Researcher: The target is an F5/8 type C domain-containing protein from Bacteroidota.

Target sequence: MKRGLVFYSSFLFLLIGCSDFEPFKGEKITQFAASVIAFSSQWTATAWSAQRALGPNNVSAGAGSHENAWSSLTADGQREFLVLGFAEPQTVKKIEIYENVFPGAIDTVYLRNSVTSKWITVYSKPAQANLGEAGRVFSIHLIETPYKANAIRLAINSPAVKDWNEIDAVAITGQK

Starting minibinder: DKRLELLDKQIKTTEELLVIARFAADFGAIKTLHKILYKANREKFIVKVENGEATEADEAFFELELSPFILIMSYLAKNH

Modeller: Every structure and every effect on binding here is computed, judged from a predicted interface rather than measured.

Researcher: What does E15F+R22M, in the binder's first helix, do?

Modeller: It is predicted to bind far worse, so the starting sequence remains the working design. The binder's Glu15 originally lies against target Thr44 and Thr46, hydrogen bonding to the latter. Its Arg22 sits among target Trp43, Trp48 and Trp164, with a hydrogen bond to Ser71 and a salt bridge to Glu166. The variant cannot be placed reliably on the target. Two nonpolar replacements presumably forfeit those polar bonds, though their separate costs are unknown.

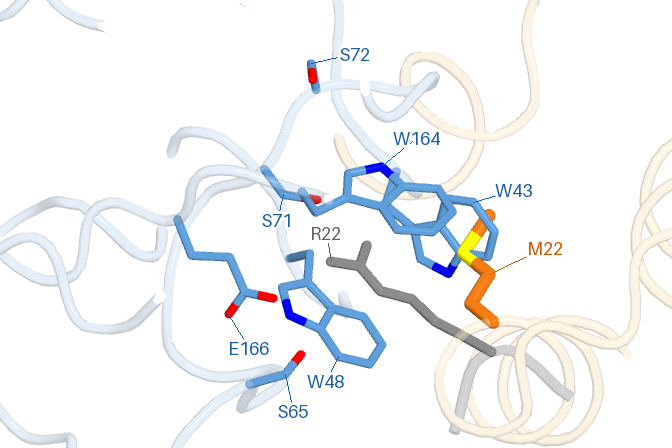
R22M is overlaid on the earlier pose near target Trp43, Trp48, Trp164 and Glu166, with the old side chain gray, the new one orange and target residues blue. Only one of the repeated predictions is pictured each time, with dashes for its possible hydrogen bonds; the text follows the consensus of the predictions, so the two can differ.

Researcher: And L18S, in the same helix?

Modeller: That variant ranks far worse and is dropped. The binder's Leu18 only grazes target Trp43 and Thr44, yet with serine no dependable binding arrangement emerges. Such light contact hardly explains the loss. Leucine may support the helix or shelter neighbouring contacts from water, which a small polar residue would do poorly.

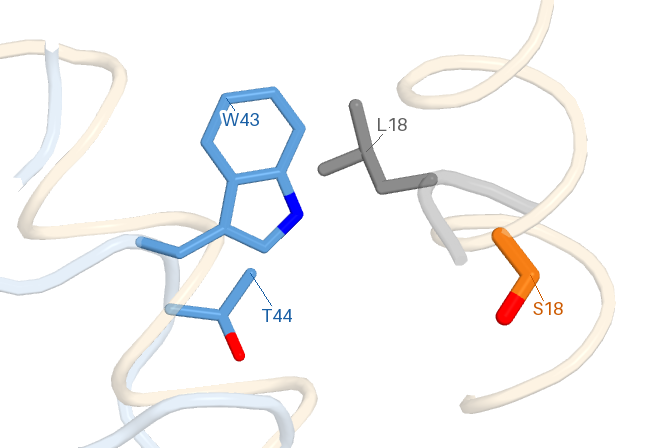
L18S is superimposed on the earlier pose beside target Trp43 and Thr44.

Researcher: What about R22E+F27D, across the first and second helices?

Modeller: The pair is expected to reduce affinity sharply and is not kept. The binder's placement becomes uncertain. Glutamate would put a negative charge where Arg22 pairs with the target's negative Glu166, while aspartate replaces a phenylalanine that brushes target Trp164. Charge repulsion is plausible, but this variant cannot apportion the blame.

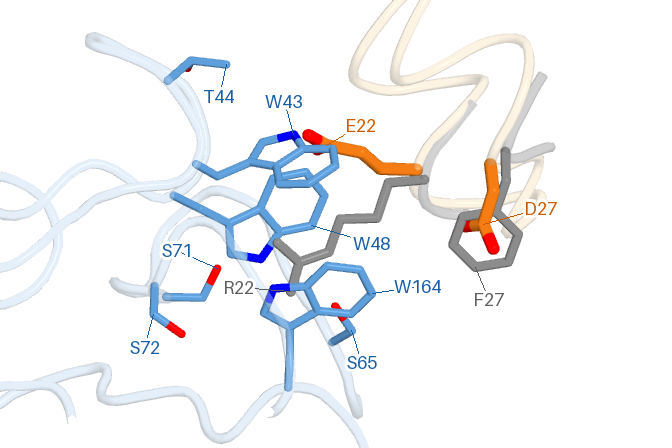
R22E+F27D is laid over the earlier pose, with target Trp43, Trp48, Ser71 and Trp164.

Researcher: How does H34I+S67K, in the second and third helices, fare?

Modeller: It is predicted to bind far better and becomes the working design. The binder's His34 has only marginal contact with target Trp43 and Leu73, and Ile34 has no persistent contact. Neither serine nor lysine at binder position 67 engages the target steadily. Elsewhere, the binder's Leu18 now settles against target Trp43. The benefit may therefore be indirect, perhaps through how the helices sit together, and neither substitution can take the credit alone.

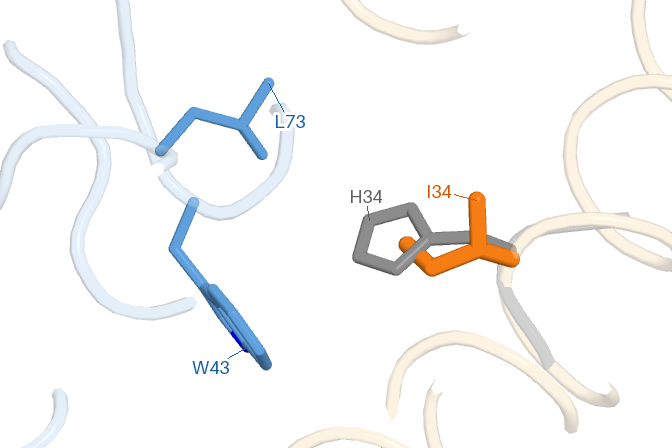
H34I is shown beside target Trp43 and Leu73.

Researcher: What happens with E15N+P68I, in the first and third helices?

Modeller: It ranks far worse, and the working design stands. The shorter Asn15 loses glutamate's hydrogen bond to target Thr46 and only skims Thr44. The binder's Ile68 does rest on target Leu73, which proline scarcely reaches. However, binder Leu18, Phe23 and Leu71 lose their respective contacts with target Trp43, Ser65 and Gln78. One local gain seems to be outweighed by loosening across the interface, for which either substitution could be responsible.

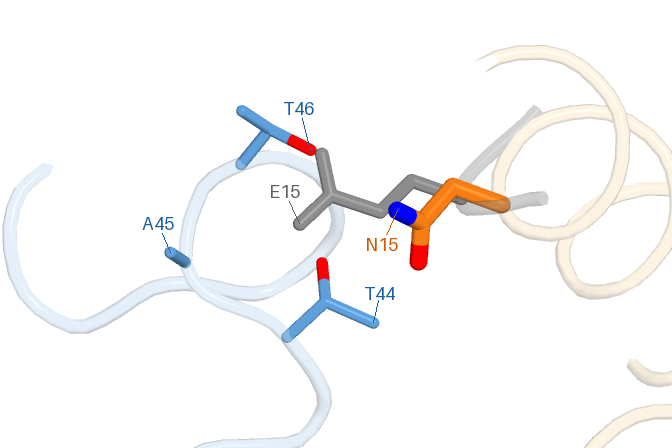
E15N appears with target Thr44, Ala45 and Thr46.

Researcher: And L71Q alone, in the third helix?

Modeller: A large reduction in affinity is expected, so leucine stays. The binder's Leu71 fits against target Leu73, Thr74 and Gln78, whereas Gln71 holds no lasting contact. Glutamine's polar amide probably prefers water to the patch around the target's Leu73, leaving that surface less covered.

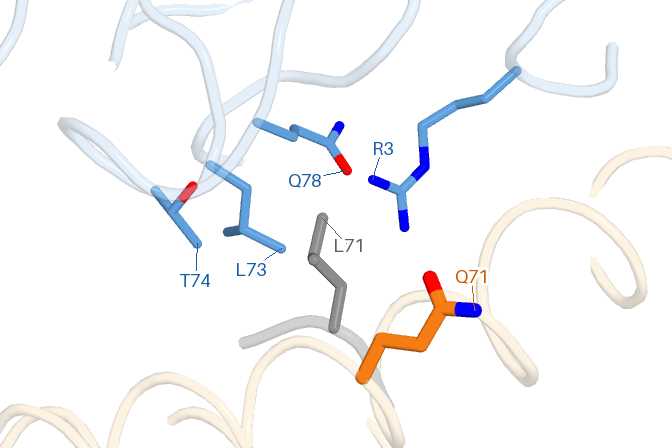
L71Q is drawn with target Leu73, Thr74 and Gln78.

Researcher: Further along that helix, what does I72M+Y75S do?

Modeller: This variant is predicted to bind far worse and is set aside. In the working design, Ile72 leans on target Leu73, and Tyr75 lies against target Thr74 and Gly77. The variant has no trustworthy bound structure. Serine lacks the ring's reach over this loop, and methionine is more flexible than isoleucine, so either or both could weaken the fit.

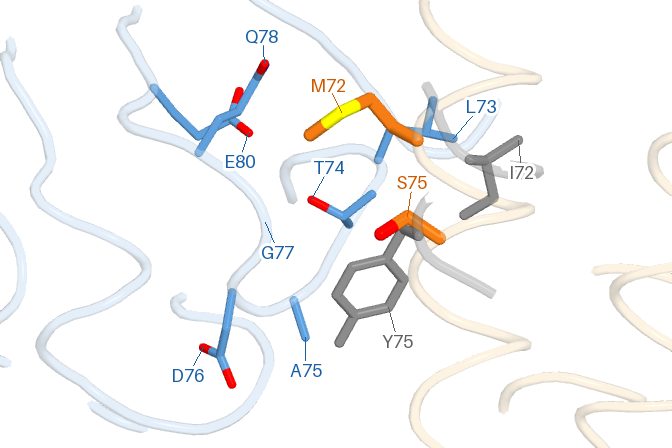
I72M+Y75S is overlaid on the earlier pose near target Leu73, Thr74, Asp76 and Gly77.

Researcher: What about L66F+Y75F, also in the third helix?

Modeller: It ranks far worse and is not carried forward. Its position on the target is unresolved. The binder's Leu66 has no regular target contact, so a bulkier ring there might disturb the binder's own fold. Phe75 retains the ring that meets target Thr74 and Gly77 but lacks tyrosine's hydroxyl. That hydroxyl may matter, although the paired change cannot establish it.

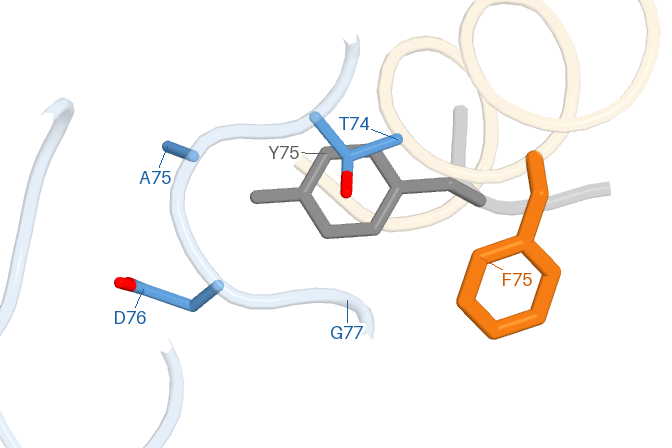
Y75F is superimposed on the earlier pose beside target Thr74, Ala75, Asp76 and Gly77.

Researcher: Back in the second helix, how does I34F do?

Modeller: It is expected to enhance affinity and joins the working design. Where Ile34 makes no sustained contact, Phe34 reaches both Trp43 and Leu73 of the target. The larger aromatic side chain likely fills the space between these hydrophobic loop residues and shields them from water. The binder's Tyr75 also gains a hydrogen bond to target Asp76, which may contribute.

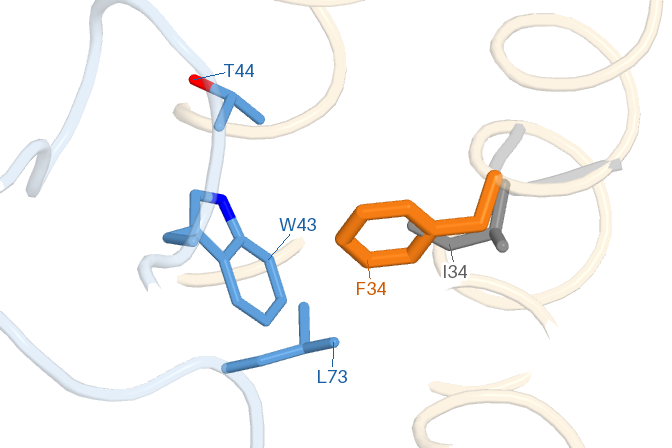
I34F is shown with target Trp43, Thr44 and Leu73.

Researcher: What is the effect of R22Y?

Modeller: Predicted binding is far worse, so Arg22 is retained. No convincing complex emerges with tyrosine. Arginine's flat, positive end can lie against tryptophan rings while bonding to target Ser71 and Glu166. Tyrosine offers a ring and a hydroxyl but no positive charge, which suggests that the target's tryptophan cluster needs more than an aromatic partner.

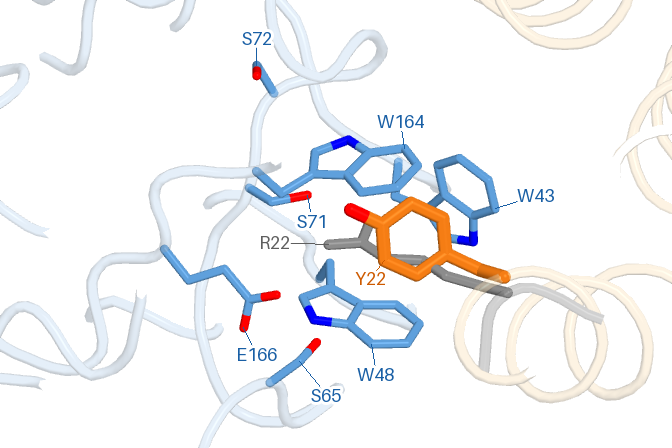
R22Y is laid over the earlier pose among target Trp43, Trp48, Ser71, Trp164 and Glu166.

Researcher: And L71M?

Modeller: It ranks about the same, and the working design keeps leucine. Met71 preserves the contacts with target Leu73 and Gln78 while giving up Thr74. Another nonpolar side chain of similar size apparently covers this patch adequately, and the Thr74 contact looks dispensable.

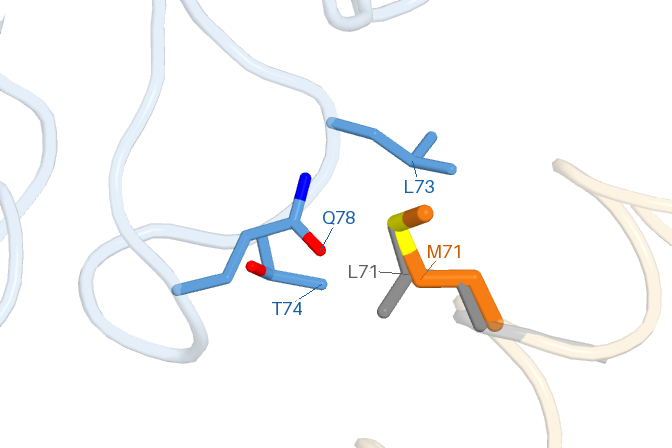
L71M appears beside target Leu73, Thr74 and Gln78.

Researcher: What does F23R+L71T, in the first and third helices, give?

Modeller: Expected affinity is essentially unchanged, and neither substitution is adopted. The binder's Phe23 rests against target Trp48 and Ser65, while Arg23 instead forms a salt bridge with target Glu67. The smaller Thr71 keeps contact with target Leu73, perhaps through its methyl group, but loses Thr74 and Gln78. The salt bridge may offset the lost packing, or each change may be nearly neutral.

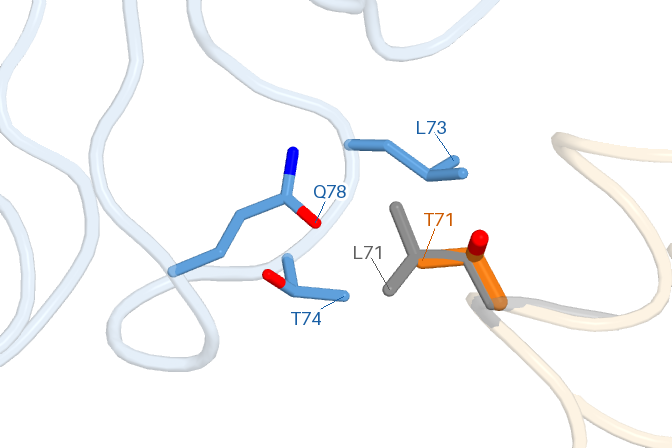
L71T is drawn with target Leu73, Thr74 and Gln78.

Researcher: How about P68Q, in the third helix?

Modeller: That variant is predicted to bind better and becomes the working design. Pro68 only brushes target Leu73, but Gln68 lies against target Ser41, Gln42 and Leu73 and hydrogen bonds to the backbone of Gln42. The binder's Phe61 also picks up target Ala45, and its Leu64 meets target Phe39, although its Leu71 lets go of target Thr74. The longer side chain probably helps by reaching this loop, and removing proline may let the helix settle more closely.

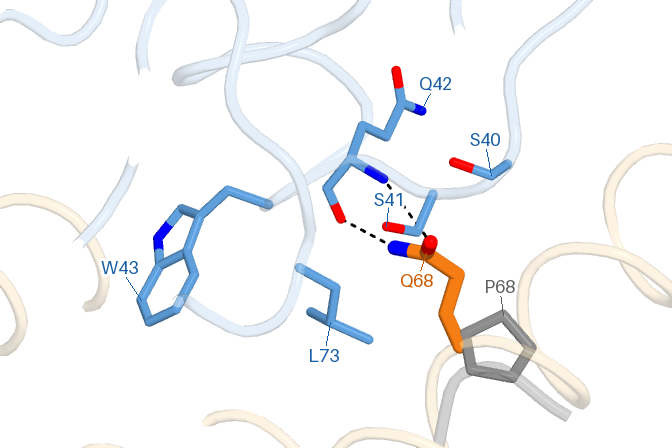
P68Q is shown with target Ser41, Gln42, Trp43 and Leu73.

Researcher: What does R22E do by itself on this design?

Modeller: It ranks far worse and is discarded. The variant lacks a reliable docking position. Reversing the charge would remove the salt bridge to target Glu166 and the attraction between a cation and the rings of target Trp43, Trp48 and Trp164. Since methionine and tyrosine also lack that charge, its loss is a reasonable explanation for every variant at this position.

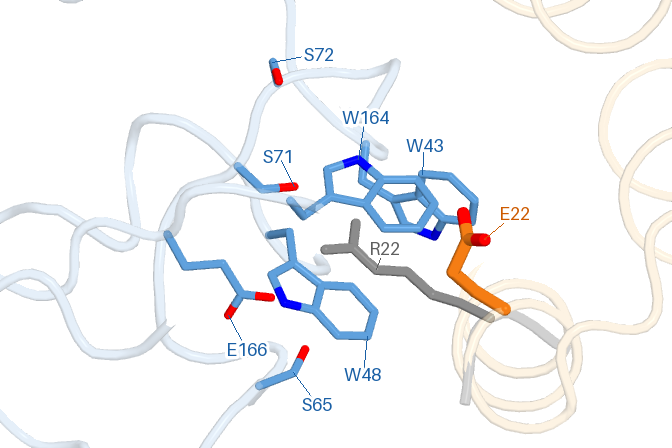
R22E is overlaid on the earlier pose with target Trp43, Trp48, Trp164 and Glu166.

Researcher: And Q68L?

Modeller: It is predicted to bind about equally well, so Gln68 stays. Leu68 still meets target Ser41 and Leu73, but loses both the packing and the backbone hydrogen bond with Gln42. That bond therefore seems optional, or leucine's nonpolar surface compensates. Both residues suit a helix and reach further than proline.

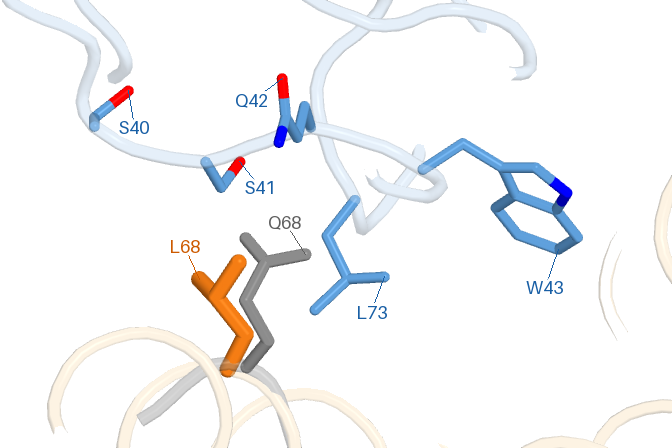
Q68L appears beside target Ser41, Gln42 and Leu73.

Researcher: Which design comes out best overall?

Modeller: The one carrying H34F+S67K+P68Q relative to the start. It ranks far better than the starting design, and its interface is predicted with confidence.

Final sequence: DKRLELLDKQIKTTEELLVIARFAADFGAIKTLFKILYKANREKFIVKVENGEATEADEAFFELELKQFILIMSYLAKNH

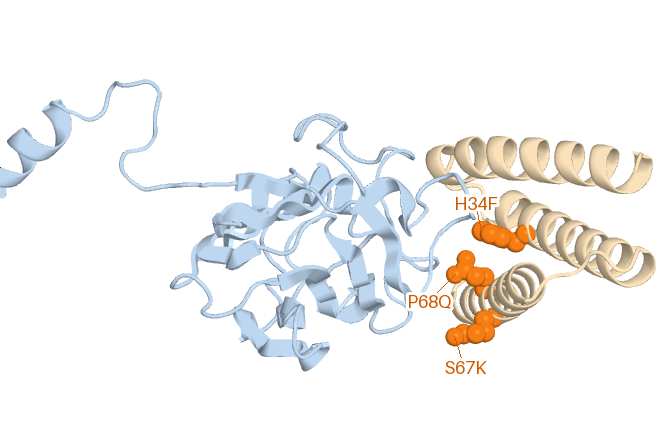
The whole final complex is shown with the target pale blue, the binder pale orange and the side chains of H34F+S67K+P68Q as orange spheres.

Researcher: What does this target want from a binder?

Modeller: The predictions most clearly favor arginine at binder position 22, set among target Trp43, Trp48 and Trp164 and bonded to Ser71 and Glu166. Nearby, they favor leucine at 18, against target Trp43. The best design also keeps Glu15, bonded to target Thr46, and Tyr75, bonded to target Asp76, though the evidence for both comes from paired substitutions.

Around target Leu73, the predictions favor close, mostly nonpolar cover. That means phenylalanine at binder position 34, spanning to target Trp43, leucine or methionine at 71 beside the retained Ile72, and glutamine or leucine at 68, reaching target Ser41. Binder Lys67 comes along without a separately established role.

They disfavor replacing the binder's Arg22 with a neutral or acidic residue, shrinking Leu18 to serine, or putting glutamine at 71, and they rank proline below glutamine at 68.